# Designing a minibinder against Ordospora Pcc1

The binder covered two adjoining surfaces of the transcription factor Pcc1 from Ordospora: the exposed edge of its N-terminal β-strand and the face of a neighboring helix. The 65-residue minibinder paired its second strand with that edge and laid its own helix along the target's. All structures and binding effects described here came from a predictive model, not from laboratory measurement.

Target sequence: MVFKALLELPCESPELVSIAICNEDAEVNKANVEYSHHDNHIVINLSAHRAKDLSRAINAILSRFRLCTETVEMCKSLQK

Starting binder: NNELSSLILSAEVLVDEETGSYARLELEYISTGPPEVVAKDKEALQRIFRETKAQMEELAALMRQ

Predicted structure:
């Protein structure tokens, strides 16, 4: 059996963000994760054989995306 | 007896009404096995869907700022 997830998230710089969230983290090594983008969105496809592995990978990816978003907002505030 | 079950859950969260920017979530499973196994897989997917949707709603709120 297979659990699958598709996440589409708005992103002005999807190539840069994919690098930031696509690091070699052990938390996602039990899931298959594929990144793509279109139209100012990053698209993340995940699959895993166990629900817990899918959940762990989703949580890790969303945490990294949140951090990227907060970092971008901080950089904007520093530019006056 | 074994059952074959599949489920797709989807949601879309609007991030910016002016630009139409959105976040989208789709979860899917295909499960075969005894009814109790299929039921547990369904419950797990529904739990993941609720938790992930809540996180995406928080992200959408962050992006609106």

Each mutant was made from, and compared with, the incumbent, meaning the best design up to that point. Residues belong to the binder unless identified as the target's.

## Mutant 1: E28S and R47H

Glu28, on the second strand, formed a backbone hydrogen bond with target Lys4, while Arg47, on the helix, had no lasting target contact. The pair was predicted to be neutral. Ser28 kept the bond, which requires no particular side chain, and His47 stayed out of the interface.

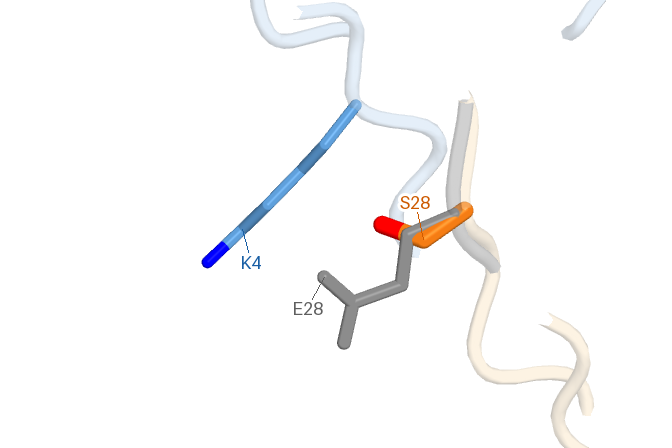
E28S beside target Lys4, with the old side chain in gray, the new one in orange and the target in blue. Throughout, dashed lines are the polar contacts of just the one model drawn; the text follows the consensus of the predictions, so the two can differ.

## Mutant 2: E28D and I48G

Glu28 paired with target Lys4, and the helix residue Ile48 rested against target Ala51 and Ser55. The calculation disfavored this mutant. Asp28 preserved the pairing, but Gly48 only grazed target Ser55. Glycine removes packing surface and tends to destabilize helices, making it the likelier cause, though it was not tested alone.

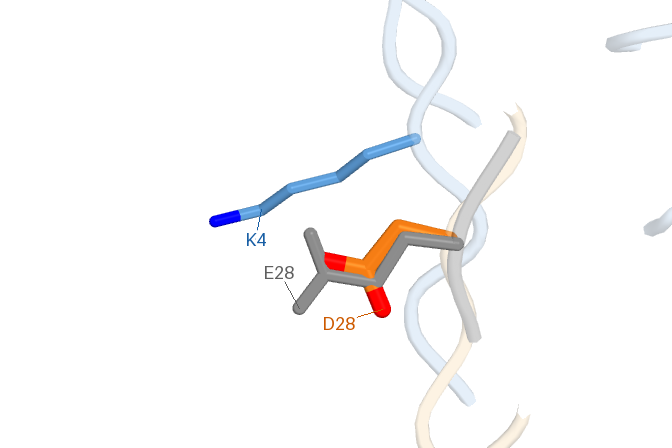
E28D beside target Lys4.

## Mutant 3: E58L and L59T

On the helix, Glu58 formed a salt bridge with target Arg66, and Leu59 nestled among target Leu62, Phe65 and Arg66. Affinity was expected to stay about the same. Yet Leu58 made no steady contact, and Thr59 merely brushed target Arg66. The contacts did not explain this tolerance.

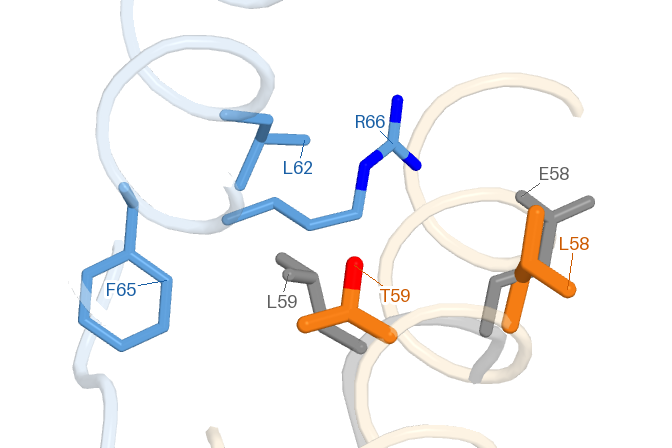
L59T and E58L with target Leu62, Phe65 and Arg66.

## Mutant 4: E26M and L62H

Glu26 lay against target Leu6 and paired with its backbone, while Leu62, late in the binder's helix, touched target Thr69 and Glu70. Neither a gain nor a loss was predicted. Met26 kept both strand interactions. His62 hydrogen-bonded to target Glu70, perhaps offsetting the lost contact with target Thr69.

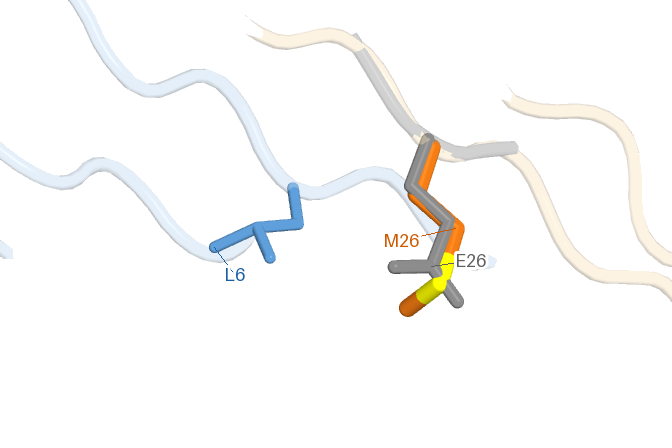
E26M beside target Leu6.

## Mutant 5: S21F and Y22F

Early in the second strand, Ser21 skimmed target Pro10 and His41, and Tyr22 made packing contacts and hydrogen bonds with target Glu8 and His41. The calculation showed no preference. Phe21 scarcely reached target Asn40, and Phe22 retained only the backbone bond to target His41, suggesting that the tyrosine hydroxyl contributed little.

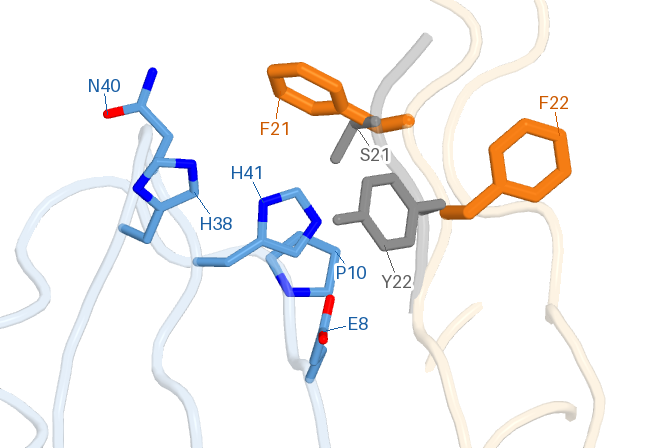
Y22F and S21F with target Glu8, Pro10, His38, Asn40 and His41.

## Mutant 6: S5L and R24E

Ser5, on the first strand, had no stable target contact. Arg24 engaged target Glu8 through backbone pairing, packing and a salt bridge. The result was a predicted loss. Leu5 made no steady contact either, while Glu24 kept the pairing but placed like charges together, and Ile30 lost its backbone bond to target Val2. Either repulsion or an effect of Leu5 on the fold could have been responsible.

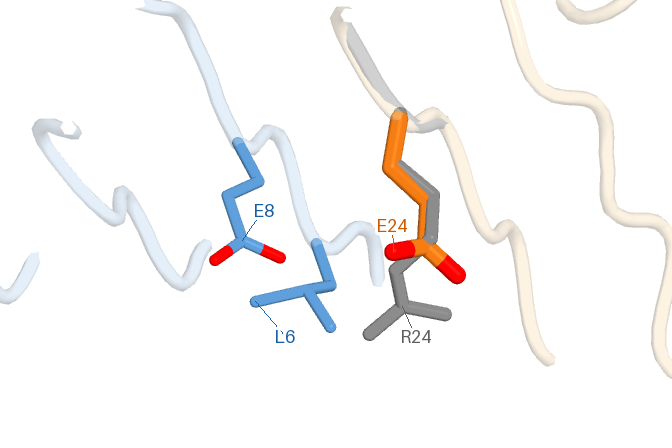
R24E with target Leu6 and Glu8.

## Mutant 7: R24E and D41E

Arg24, the salt-bridge partner of target Glu8, was now changed together with Asp41, a helix residue touching target Met1 and Phe3. This combination was predicted to be neutral. Glu41 kept both contacts, and Glu24 packed against target Glu8 despite their matching charges. Repulsion alone therefore seemed a poor explanation for mutant 6.

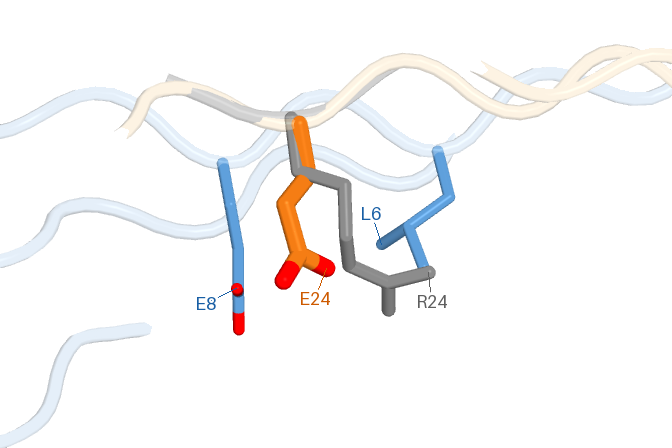
R24E near target Leu6 and Glu8.

## Mutant 8: L59I

Leu59 sat against Leu62, Phe65 and Arg66 of the target helix. Its replacement was favored by the calculation, and this mutant became the incumbent. Ile59 touched the same residues, while contact with target Thr69 passed from binder Leu62 to Met63. Isoleucine may have fitted this patch better. Branching alone seemed insufficient, since the smaller, polar threonine had brought no gain alongside E58L.

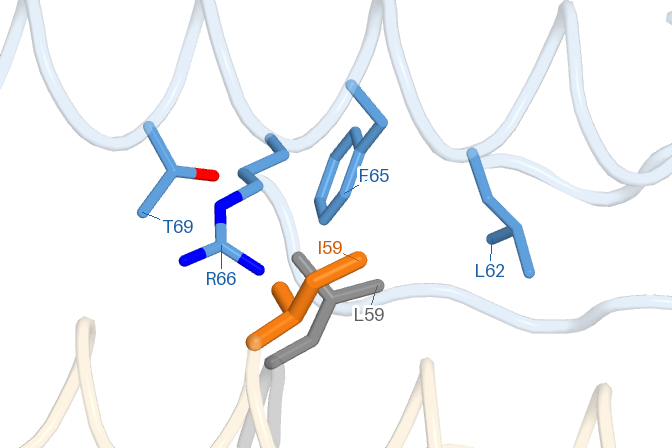
L59I with target Leu62, Phe65, Arg66 and Thr69.

## Mutant 9: Y22T and I48M

In the new incumbent, Tyr22 had a backbone hydrogen bond with target His41, and Ile48 touched target Ala51 and Ser55. No change in affinity was expected. Thr22 kept the bond, and the longer Met48 additionally reached target Leu54 and Ile58. Methionine's greater flexibility may have cancelled the value of that reach.

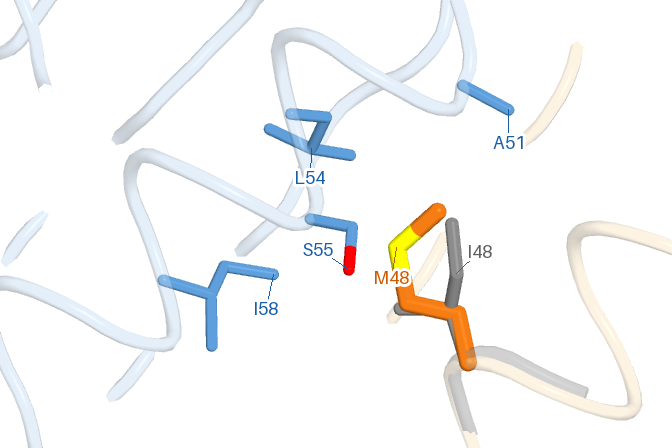
I48M with target Ala51, Leu54, Ser55 and Ile58.

## Mutant 10: S21T and E28R

Ser21 lightly touched target Pro10, and Glu28 paired with target Lys4. A predicted gain followed, and both substitutions joined L59I in the incumbent. Thr21, with its extra methyl group, settled against target Pro10, as did Ala23. Arg28 kept the backbone bond, while Tyr29 gained contact with target Val2 and Leu45 with target Phe3. Closer packing around the proline was a plausible reason, but neither substitution was isolated.

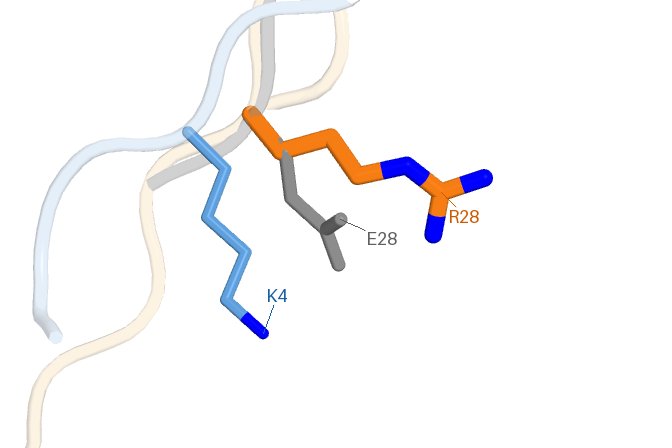
E28R beside target Lys4.

## Mutant 11: R24E

By now Arg24 paired with and leaned on target Glu8 without a salt bridge. On its own, the charge reversal was predicted to be neutral. Glu24 retained both interactions, and Leu25 gained contact with target Leu7. Backbone pairing apparently mattered more than charge here, which pointed to S5L, or its combination with R24E, in mutant 6.

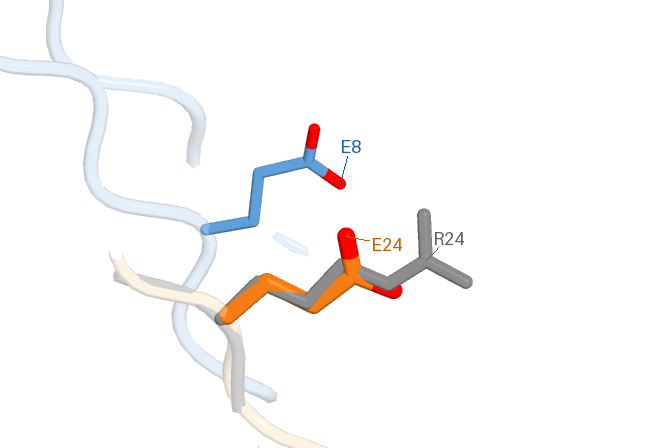
R24E beside target Glu8.

## Mutant 12: Y22S and A23W

Tyr22 held its backbone bond with target His41, and Ala23 lay against target Pro10. The pair was predicted to be strongly deleterious. Trp23 reached target Leu9, Pro10 and Phe65, but Ser22 lost the bond, and distant contacts with target Val2 and Arg66 slipped. Because position 22 had tolerated phenylalanine and threonine, the likelier explanation was that tryptophan crowded the interface, although serine could have contributed.

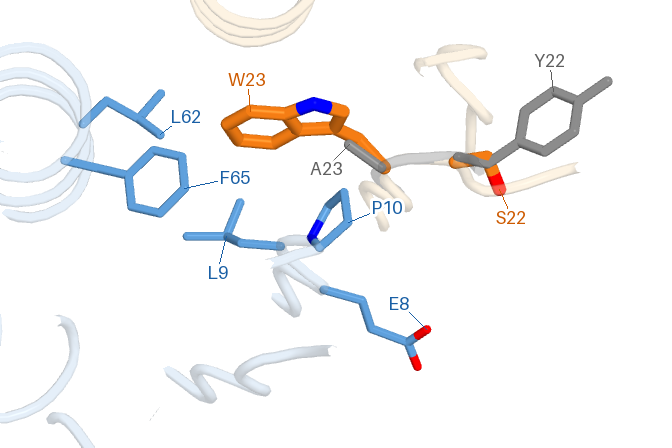
A23W and Y22S with target Glu8, Leu9, Pro10, Leu62 and Phe65.

## Mutant 13: Y29V

Tyr29, late in the second strand, covered target Val2 and Phe3. The calculation put this mutant level with the incumbent. Val29 touched only target Phe3, while Arg28 gained packing against target Lys4. A smaller hydrophobic residue well suited to strands seemed adequate.

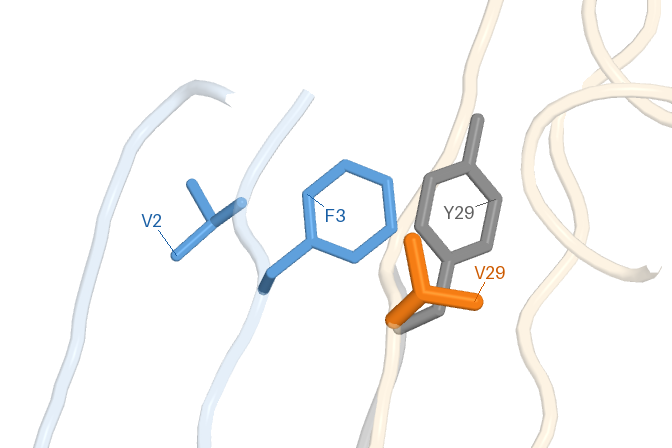
Y29V with target Val2 and Phe3.

## Mutant 14: D41W

Asp41 rested on target Phe3. Tryptophan was expected to leave affinity essentially unchanged. Trp41 added contact with target Met1, as did Tyr29 and Ser31, but Tyr29 and Ile30 lost their interactions with target Val2. These changes may have balanced out.

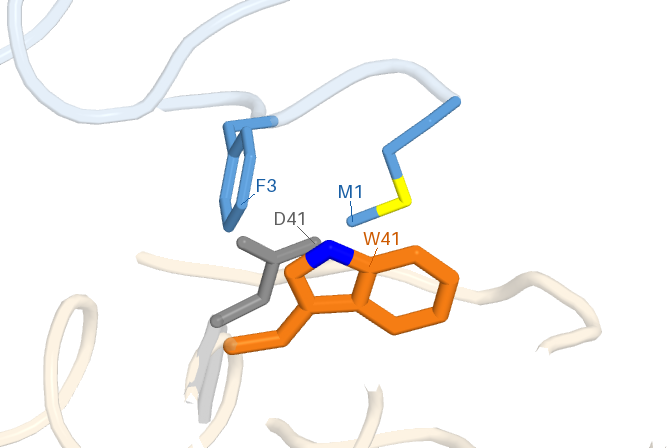
D41W with target Met1 and Phe3.

## Mutant 15: V15A and E58K

Val15 reached from the first strand to target Pro10, and Glu58 formed its salt bridge with target Arg66. The predicted effect was neutral. Ala15 hardly reached the proline, though Met63 gained contact with it and may have compensated. Lys58 found no steady partner, again suggesting that the salt bridge was dispensable.

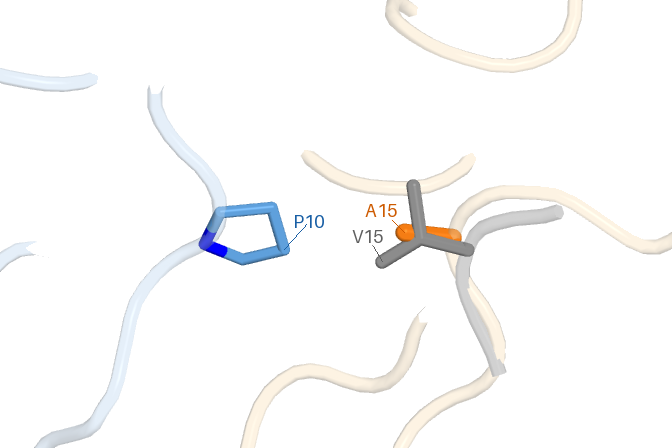
V15A beside target Pro10.

## Mutant 16: R28K

Arg28 paired with the backbone of target Lys4. The calculation neither favored nor disfavored lysine. Lys28 made the same bond, as had every residue tried here, consistent with a position that worked mainly through its backbone.

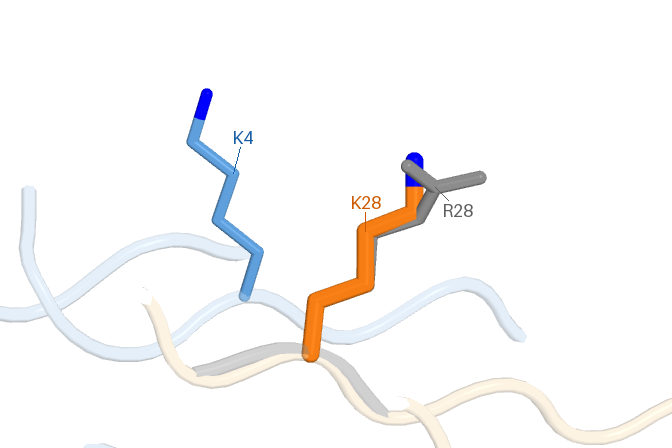
R28K beside target Lys4.

## Mutant 17: L27K

Leu27, on the pairing strand, sat against target Ala5. Lysine was expected to reduce affinity sharply. Lys27 made only glancing contacts with target Lys4, Ala5 and Ile58. Both ends of the strand also loosened, with Ala23 leaving target Pro10, and Tyr29 and Ile30 leaving target Val2. The substitution probably forced a charge into a hydrophobic seam with nothing to neutralize it.

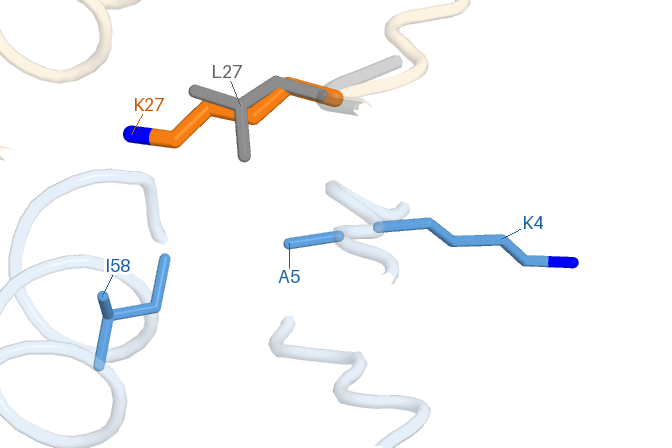
L27K with target Lys4, Ala5 and Ile58.

## Mutant 18: V15L

Val15 was among the residues surrounding target Pro10. Enlarging it gave a predicted loss. Leu15 still touched the proline, but Ala23 no longer did, and Met63 lost target Phe65. Since alanine had been tolerated alongside E58K, excess bulk displacing the neighbors seemed the likely problem.

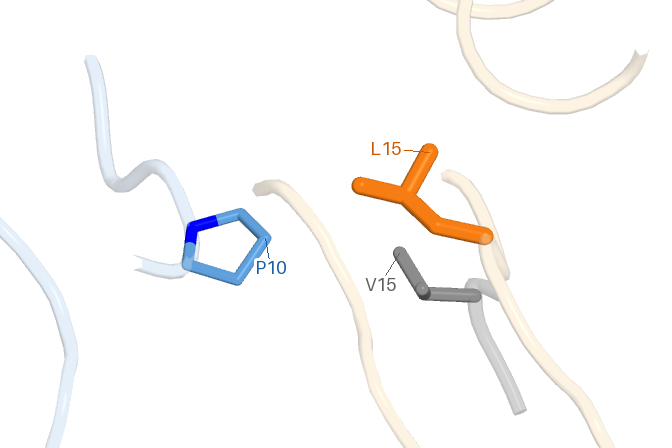
V15L beside target Pro10.

## Mutant 19: L25F and D41E

Leu25, midway along the second strand, grazed target Leu6 and Leu7, and Asp41 touched target Phe3. Together the substitutions were predicted to be neutral. Phe25 lay more firmly against target Leu7, Glu41 kept its contact, and Met56 reached target Leu9. The contacts did not reveal why the extra packing brought no advantage.

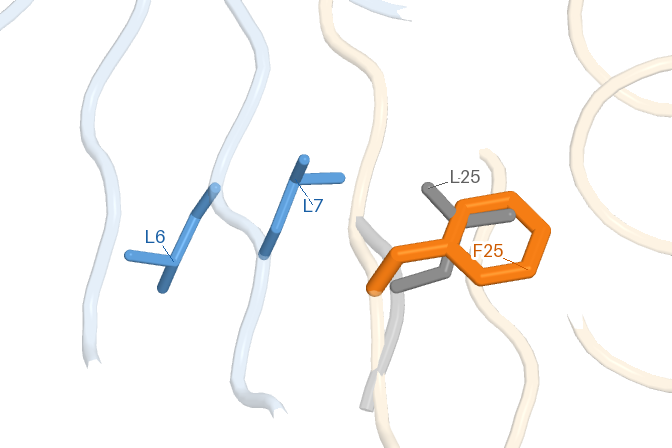
L25F with target Leu6 and Leu7.

## The final design

The best design overall was mutant 10, carrying S21T, E28R and L59I. The calculation favored it over the starting binder and modelled its interface with confidence.

Final binder: NNELSSLILSAEVLVDEETGTYARLELRYISTGPPEVVAKDKEALQRIFRETKAQMEEIAALMRQ

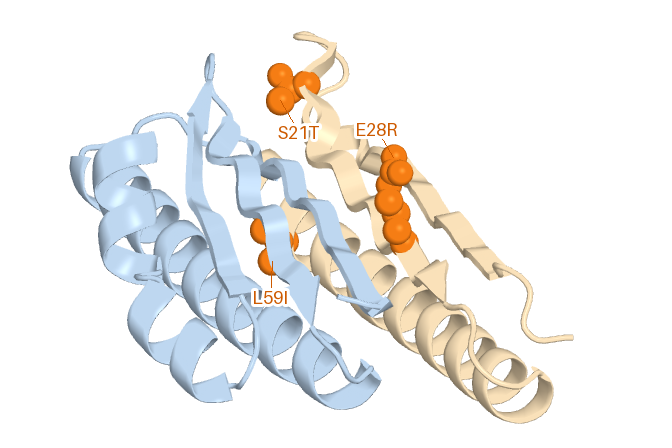
The final complex, with the target in pale blue, the binder in pale orange and the side chains changed from the start as orange spheres.

## What this target wants from a binder

The predictions favored a continuous strand pairing, with binder positions 24, 26, 28 and 30 bonded to the backbones of target Glu8, Leu6, Lys4 and Val2. Side chains at 24, 26 and 28 could vary considerably. Position 27, against target Ala5, appeared to need a hydrophobic residue, and either tyrosine or valine served at 29, against target Phe3. Around target Pro10, the preferred arrangement was compact: Val15, Thr21 and Ala23.

Along the helix, the clearest predicted preference was isoleucine at 59, facing target Leu62, Phe65 and Arg66. Isoleucine or methionine suited position 48, near target Ala51 and Ser55. Leu45, Thr52, Gln55, Met56 and Met63 also lined the interface but were never varied.

The predictions argued against lysine at 27 and leucine at 15 and, less certainly because they came in double mutants, tryptophan at 23, glycine at 48 and leucine at 5. Salt bridges to target Glu8 and Arg66 appeared optional, and larger side chains that added contacts brought no reliable gain. Overall, the calculation favored close-fitting, modestly sized side chains that left the strand pairing intact.